Client: Which surface of the target does the binder cover? The target is a bacterial DUF4258 domain-containing protein: MADIMSCPAKGMSEFLDIVRQNAEQRIVFSSHALDEMNAPDEMISTEEIKEVVFNGFMIEDYPHDRRGHSVLLGGKTSSCRVVHVVCAPKEEYLAIITAYVPSLEKWEAGLMKRRER

The starting design is a 94-residue minibinder: SDDDDFIEELIEDLANFLVKFIKKVAKIAKKGDKKKAEKMLKHYLEQIKESLPSKKEVEKFKKKLRKKLKKVSDIDEEVKKLVKKLVKEVFKFD

Backbone model:
């Protein structure tokens, strides 16, 4: 009994593979991402971005983002903090749309689930 | 040809982003906090390096940046020297 037709959620694992394949080709930072990553109270490194992209977890999926299908990834970095990365795979690169250190004001403990308020 | 257009546009954008950022950092260096300015510039340059993984692309970026810095008169020569030093340091290939 083959139940392949009842697994529509498998596309998210495949999308993350595409994200990582594109990141291996080239990572391109938007102007907004560069401004955020270089804020004095964040100073998010390229190493942290790569750790989140290659080892992080999908938090939210944005299939209808105006800039194309994008995703929010999160993970604990080697700098001992959680970093969130919004990115979108393009034809030959991964675009980093924004990155930030999440706060408990907007995120539940664990920093993987947005607070309702 | 498509790849060349994309790379040239990327290099142009990154050079413009960096010049804008240098102007921000120049204010910090002028206030005497040169160590902070150096750290911020180095950090920013590492992100640009990530977007330009090949030596050929880096050399094109350096050439474009040099031309843009020549045209900007409101950045102190001391800051321009710091930028040139850091570009050499960050984009060093072995």
């Amino acid at each position: 009994m083959a139940d392949i037709m009842s697994c529509p959620a498998k596309g998210m694992s495949e999308f993350l593979d595409i994200v990582r394949q594109n990141a291996e080709q080239r990572i391109v930072f938007s102007s907004h991402a560069l401004d955020e990553m270089n804020a004095p109270d964040e100073m998010i490194s390229t190493e942290e971005i790569k750790e989140v992209v290659f080892n992080g977890f999908m938090i939210e999926d944005y299939p209808h983002d105006r800039r194309g299908h994008s995703v929010l990834l999160g993970g604990k970095t080697s700098s001992c903090r959680v970093v969130h990365v919004v990115c979108a795979p393009k034809e030959e690169y991964l675009a980093i749309i924004t990155a930030y250190v999440p706060s408990l004001e907007k995120w539940e403990a664990g920093l993987m689930k947005r607070r309702e308020r | 040809s498509d790849d060349d257009d994309f790379i040239e546009e990327l290099i142009e954008d990154l050079a413009n982003f960096l010049v804008k950022f240098i102007k921000k950092v120049a204010k910090i260096a002028k206030k005497g906090d040169k160590k902070k300015a150096e750290k911020m510039l180095k950090h920013y340059l590492e992100q640009i390096k990530e977007s330009l993984p090949s030596k050929k692309e880096v050399e094109k970026f350096k050439k474009k940046l040099r031309k843009k810095l020549k045209k900007v008169s409101d950045i102190d020569e001391e800051v321009k020297k710091l930028v040139k030093k850091l570009v050499k340091e960050v984009f060093k290939f072995d």

Consultant: It covers the target's strand from R26 to F29, the helix carrying L34, D35 and N38, and the loop around M43, mainly using its own first two helices. All structures and outcomes here come from computer prediction, not measurement. Each design is compared with the parent, the best design so far.

Client: What do K24L and P53L do? Binder K24 forms a salt bridge with target D35, and P53 rests against target R26.

Consultant: The design ranks far worse. Leucine 53 still meets R26, but leucine 24 finds no partner, and binder Q47 and E50 leave target F29. Either change could be responsible.

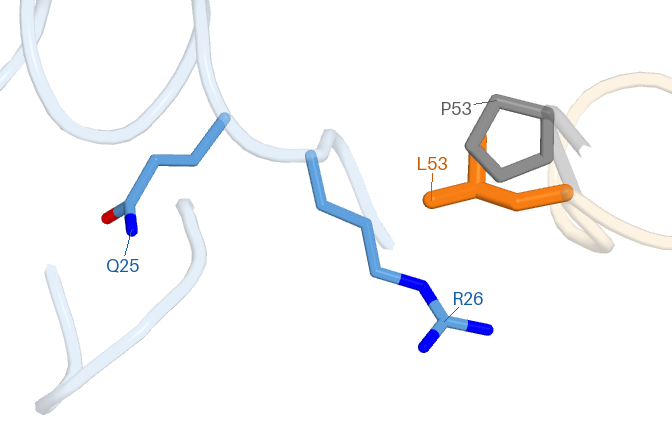
P53L beside target Q25 and R26, with the old side chain gray, the new one orange and target residues blue. The close-ups each come from a single predicted structure, whose polar contacts are dashed; the discussion ignores those that don't recur across predictions.

Client: And E57Y, replacing the third helix's salt bridge to target R26?

Consultant: It is predicted to bind much more weakly. Tyrosine makes no lasting contact, and the first helix's contacts rearrange, so the bulky ring may disturb more than that one bridge.

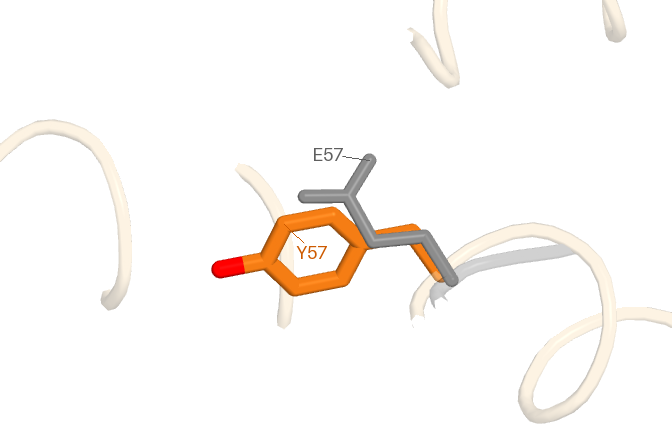
E57Y, with the old binder overlaid on the new pose and no target residue near enough to draw.

Client: Next come D3F and R66F. Binder D3 sits near the similarly charged target E92, while R66 has no steady contact.

Consultant: The ranking is about the same. Phenylalanine 3 lies against E92, and phenylalanine 66 stays off the target. Removing that repulsion apparently offers little.

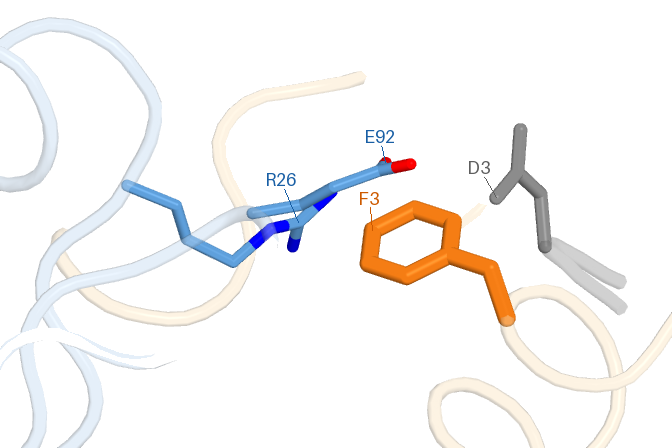
D3F with target R26 and E92.

Client: What about F17D with P53N? Binder F17 lies against target S31 and L34, and P53 against R26.

Consultant: That ranks worse. Asparagine adds a hydrogen bond to the backbone of target Q25, but aspartate only grazes S31. A negative charge near target D35 may be unfavorable, though neither change is isolated.

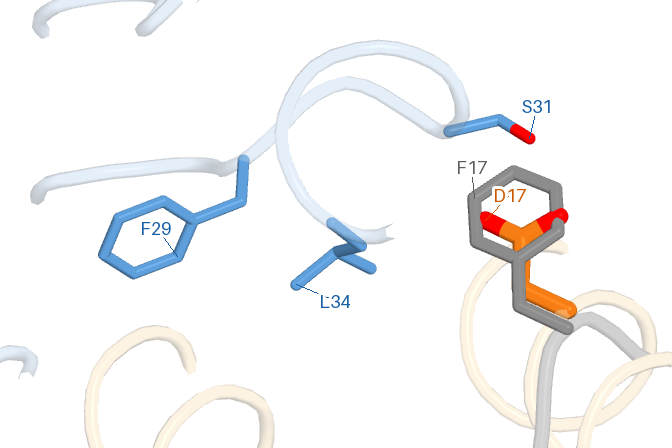
F17D with target F29, S31 and L34.

Client: Then H43N and P53T? Binder H43 hydrogen-bonds to target N38 and the backbone of M43 and I44, while P53 meets R26.

Consultant: Predicted binding is essentially unchanged. Asparagine keeps only the N38 bond, and threonine still touches R26. The histidine's backbone bonds seem dispensable here.

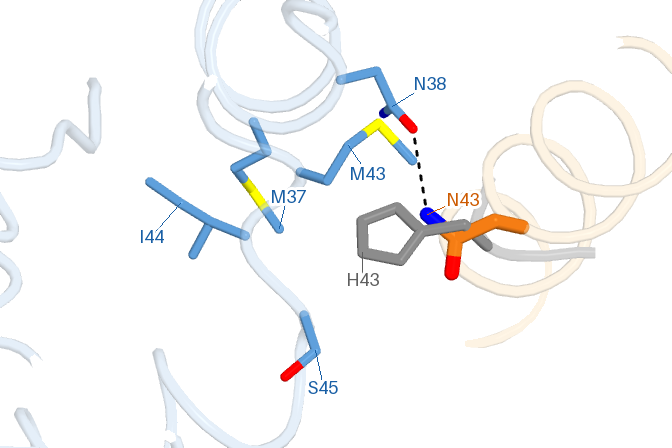
H43N with target M37, N38 and M43 to S45.

Client: Suppose F17L and H43D replace the ring against target S31 and L34 and the histidine bonded to N38.

Consultant: The design ranks far worse, and the binder shifts. Leucine touches target S31 and D35, but aspartate holds nothing. Unlike histidine or asparagine, it cannot donate a side-chain hydrogen bond, which may matter here.

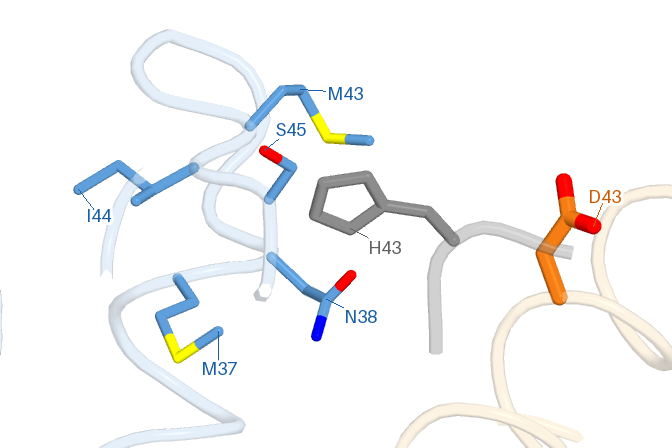
H43D with target M37, N38 and M43 to S45.

Client: How about D3L and S51A? Binder D3 is near target E92, and S51 hydrogen-bonds to R26 and the backbone of I27.

Consultant: This one is predicted to bind more weakly, again in a shifted position. Leucine reaches target R26, V28 and Y93, while alanine just brushes F29 and L34. Losing serine's hold on the strand is a plausible cause.

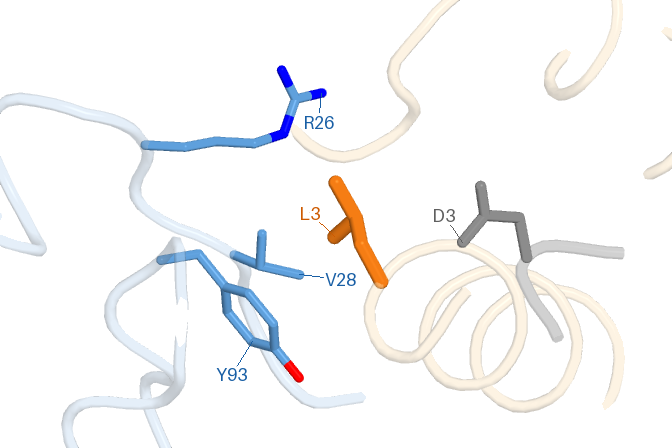
D3L with target R26, V28 and Y93, the old binder overlaid on the new pose.

Client: And S51Y alone, at that same serine bonded to the target's strand?

Consultant: It ranks far worse, and the binder cannot be placed reliably. There is probably too little room for a ring.

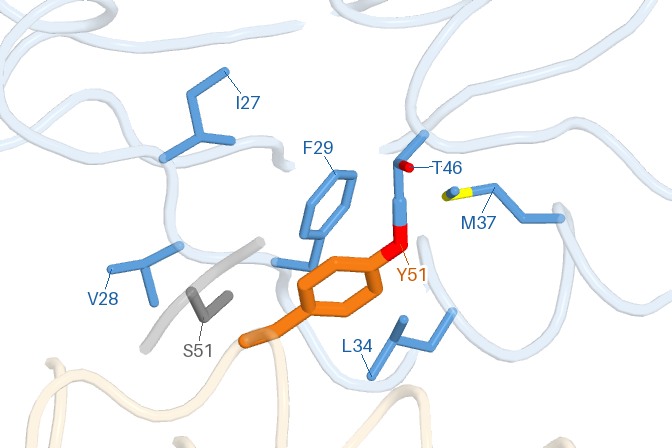
S51Y with target I27 to F29, L34, M37 and T46.

Client: What follows from F17M with H43N? The originals contact target S31 and L34, and N38, M43 and I44, respectively.

Consultant: Predicted binding is much weaker. Methionine keeps only S31, and asparagine touches M43 without bonding to N38. H43N was tolerated earlier, which suggests the methionine or the combination is responsible.

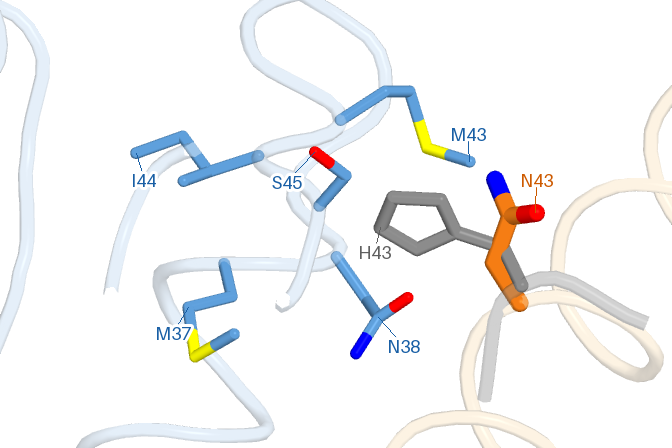
H43N with target M37, N38 and M43 to S45.

Client: What does L14Y do? That first-helix leucine has no steady target contact.

Consultant: It is predicted to bind more tightly and becomes the parent. Tyrosine hydrogen-bonds to the backbone of target F29 and lies against L34, apparently bridging a gap leucine could not. Binder Y44 gains a bond to target D35, while the K24 salt bridge disappears.

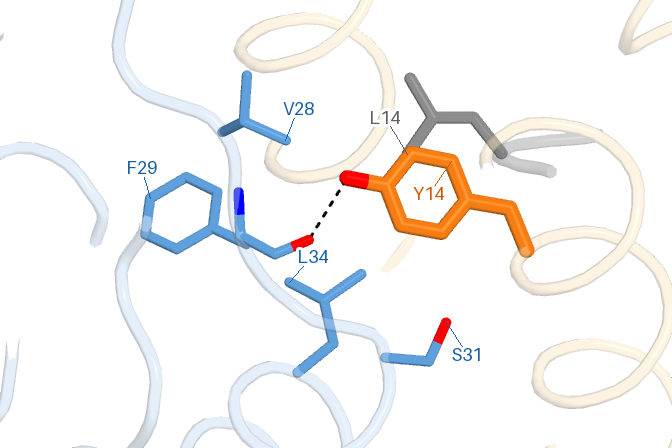
L14Y with target V28, F29, S31 and L34.

Client: On that parent, what about F21Y and P53T? Binder F21 rests on target N38, and P53 now only skims R26.

Consultant: The design ranks better, and both changes carry forward. Tyrosine keeps its contact and adds a hydrogen bond to N38's backbone, while threonine sits against R26. The hydroxyl on the ring may explain the gain, but it is not isolated.

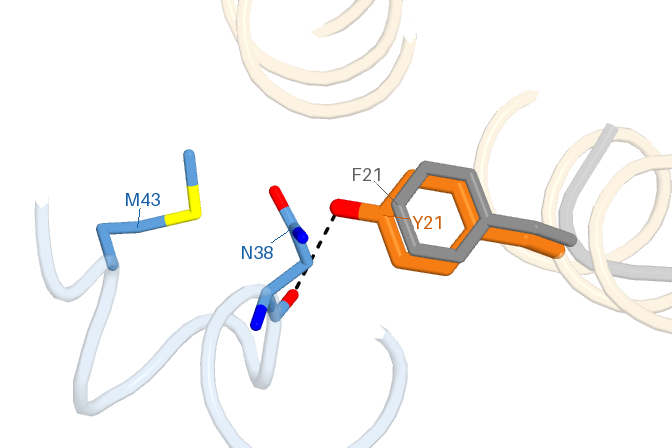
F21Y with target N38 and M43.

Client: And D3F by itself? Binder D3 now lies against target Y93, near the negative E91.

Consultant: It ranks level with the parent. Phenylalanine also meets Y93, again suggesting that charge at this edge matters little.

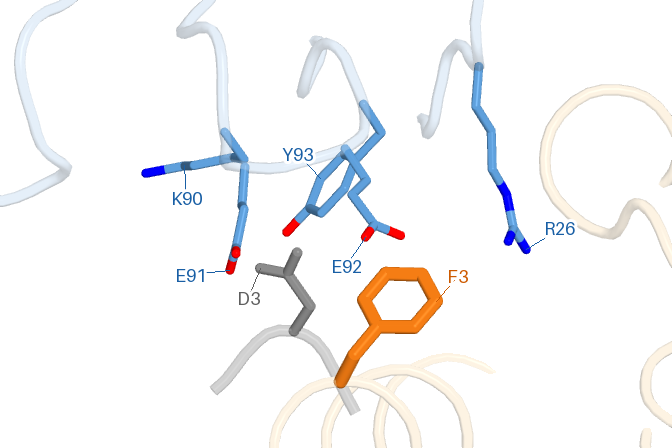
D3F with target R26 and K90 to Y93.

Client: Take D3E with T53W, where the old residues touch target Y93 and R26, respectively.

Consultant: The pair ranks worse. Glutamate sits near the negative target E92, tryptophan meets R26, and binder Q47 loses target F29. Since position 3 tolerates phenylalanine, tryptophan's bulk is the likelier cause.

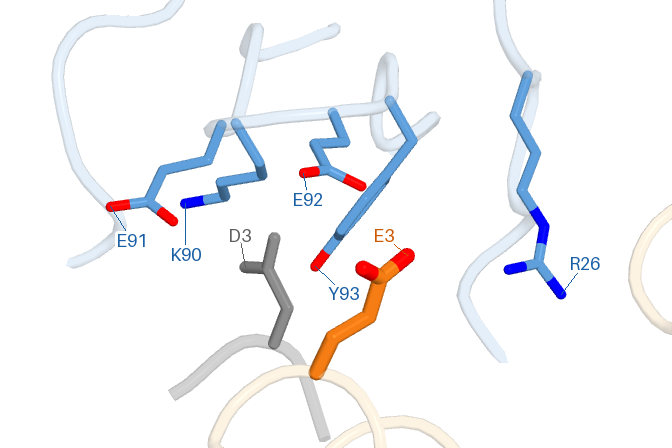
D3E with target R26 and K90 to Y93.

Client: What of Y14H and Y44F? Binder Y14 bonds to target F29's backbone, and Y44 bonds to D35 and N38 while covering L34.

Consultant: The ranking hardly moves. Histidine makes only glancing contacts, and phenylalanine stays against L34 and N38 without the bonds. Binder F17 regains target L34, which may compensate; those bonds do not appear essential.

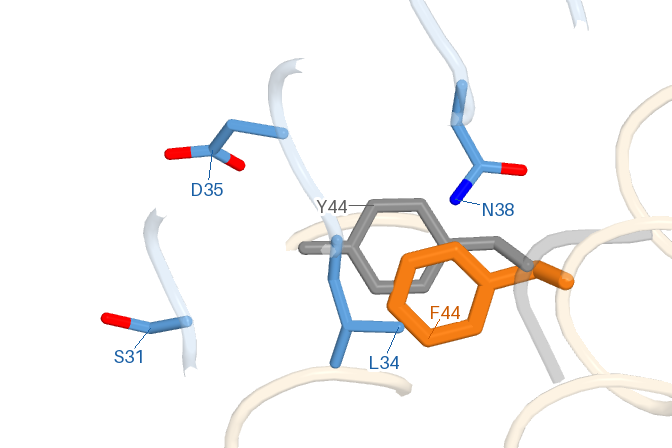
Y44F with target S31, L34, D35 and N38.

Client: Next are H43R and T53I. Binder H43 bonds to target N38 and touches M43, and T53 meets R26.

Consultant: Binding is predicted to be weaker. Arginine trades N38 for the backbone of target M43 and I44, isoleucine keeps R26, and binder Y44 loses its hydrogen bonds. The long arginine may unsettle this area, though isoleucine could contribute.

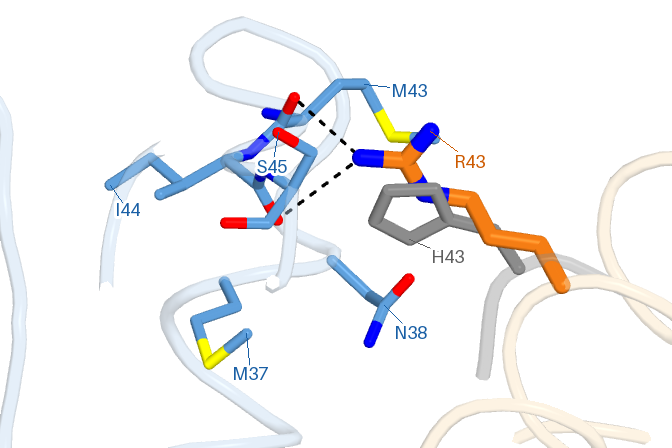
H43R with target M37, N38 and M43 to S45.

Client: And F17N with E57D? Binder F17 now covers target S31, H32 and D35, and E57 pairs with R26.

Consultant: It ranks much like the parent. Asparagine hydrogen-bonds to D35, while the shorter aspartate loses R26. Either the bridge is dispensable or the new bond offsets its loss.

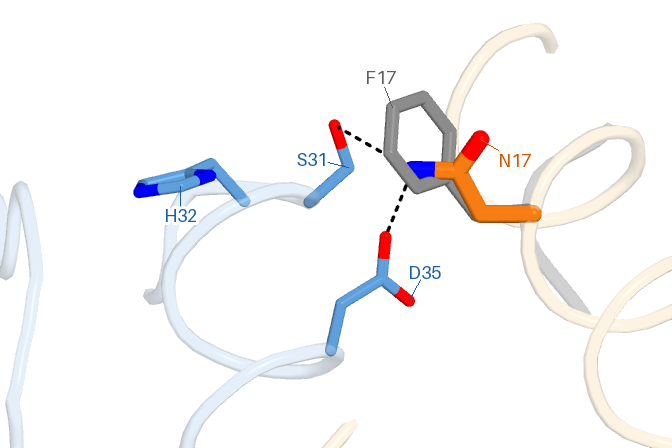
F17N with target S31, H32 and D35.

Client: What happens with S51W and E57K? Binder S51 bonds to target R26 and F29's backbone, and E57 pairs with R26.

Consultant: The design is predicted to bind far more weakly. Tryptophan lies along target I27 to F29, but binder Y44 loses its hydrogen bonds, and lysine puts positive charge beside R26. Crowding and repulsion may both contribute.

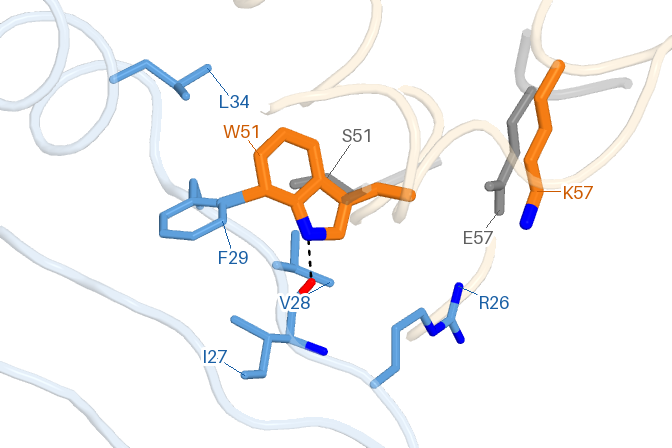
S51W and E57K with target R26 to F29 and L34.

Client: Consider L10F and F17Y. Binder L10 grazes target V28 to S31, and F17 covers S31, H32 and D35.

Consultant: There is no real change in rank. Phenylalanine settles against target V28 to S30 and Y93, and tyrosine keeps S31 and D35. Binder Y14 and Q47 each lose a packing contact, perhaps cancelling any gain.

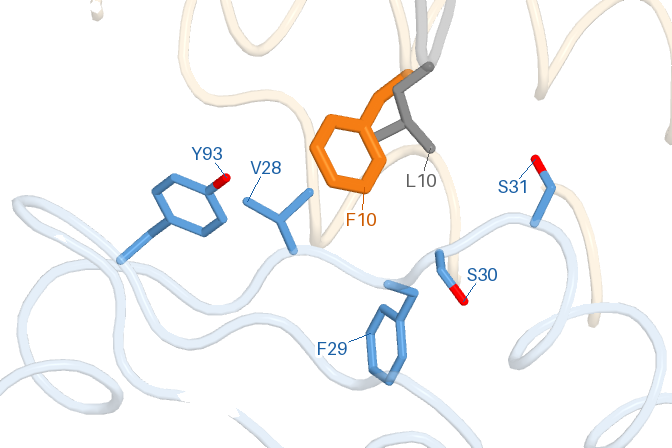
L10F with target V28 to S31 and Y93.

Client: And F17L with Y44D? Binder F17 covers target S31, H32 and D35, while Y44 contacts L34, D35 and N38.

Consultant: That ranks worse. Leucine retains S31 and D35, but aspartate scarcely reaches N38, and binder Y21 leaves N38 too. Swapping a ring for an acid near target D35 is the likely cost, though leucine may share it.

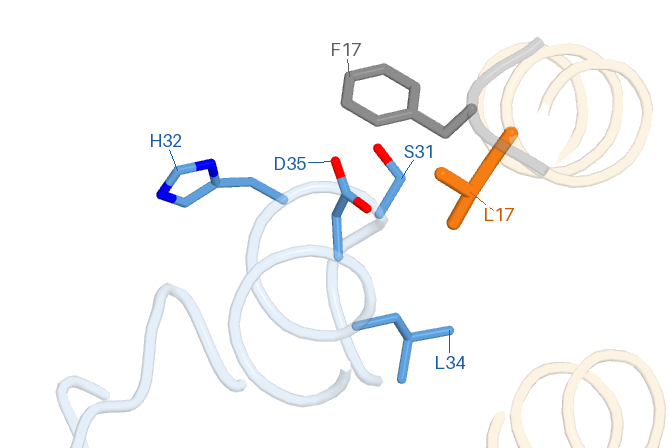
F17L with target S31, H32, L34 and D35.

Client: Which design is best overall?

Consultant: The one carrying L14Y, F21Y and P53T, which ranks better than the start and has a confidently predicted interface: SDDDDFIEELIEDYANFLVKYIKKVAKIAKKGDKKKAEKMLKHYLEQIKESLTSKKEVEKFKKKLRKKLKKVSDIDEEVKKLVKKLVKEVFKFD

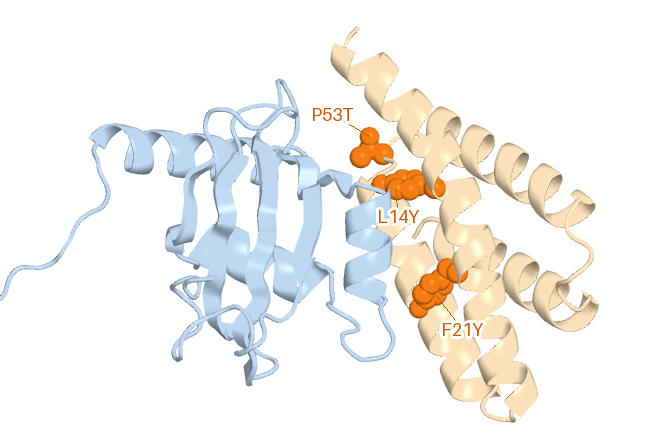
The final complex, target pale blue and binder pale orange, with side chains that differ from the start as orange spheres.

Client: So what does this target want from a binder?

Consultant: The predictions favor rings that cover the target's strand and helix while offering hydrogen bonds to exposed backbone. Tyrosine at binder position 14, reaching target F29 and L34, is the only isolated gain. Tyrosine 21 at target N38 helps in combination with threonine 53.

They also favor an aromatic at binder 44, a small serine at 51 against the strand, and histidine at 43 bonding to N38. Binder Q47 and E50 flank target F29 in the best design, but are never varied. Binder 17 accepts phenylalanine and, alongside other changes, tyrosine or asparagine; position 3 offers little.

The designs that rank worse suggest avoiding bulk at binder 51, 53 and 57, aspartate at 17, 43 and 44, and positive charge facing target R26. Most of those warnings come from paired changes; only the tyrosines at 51 and 57 are isolated.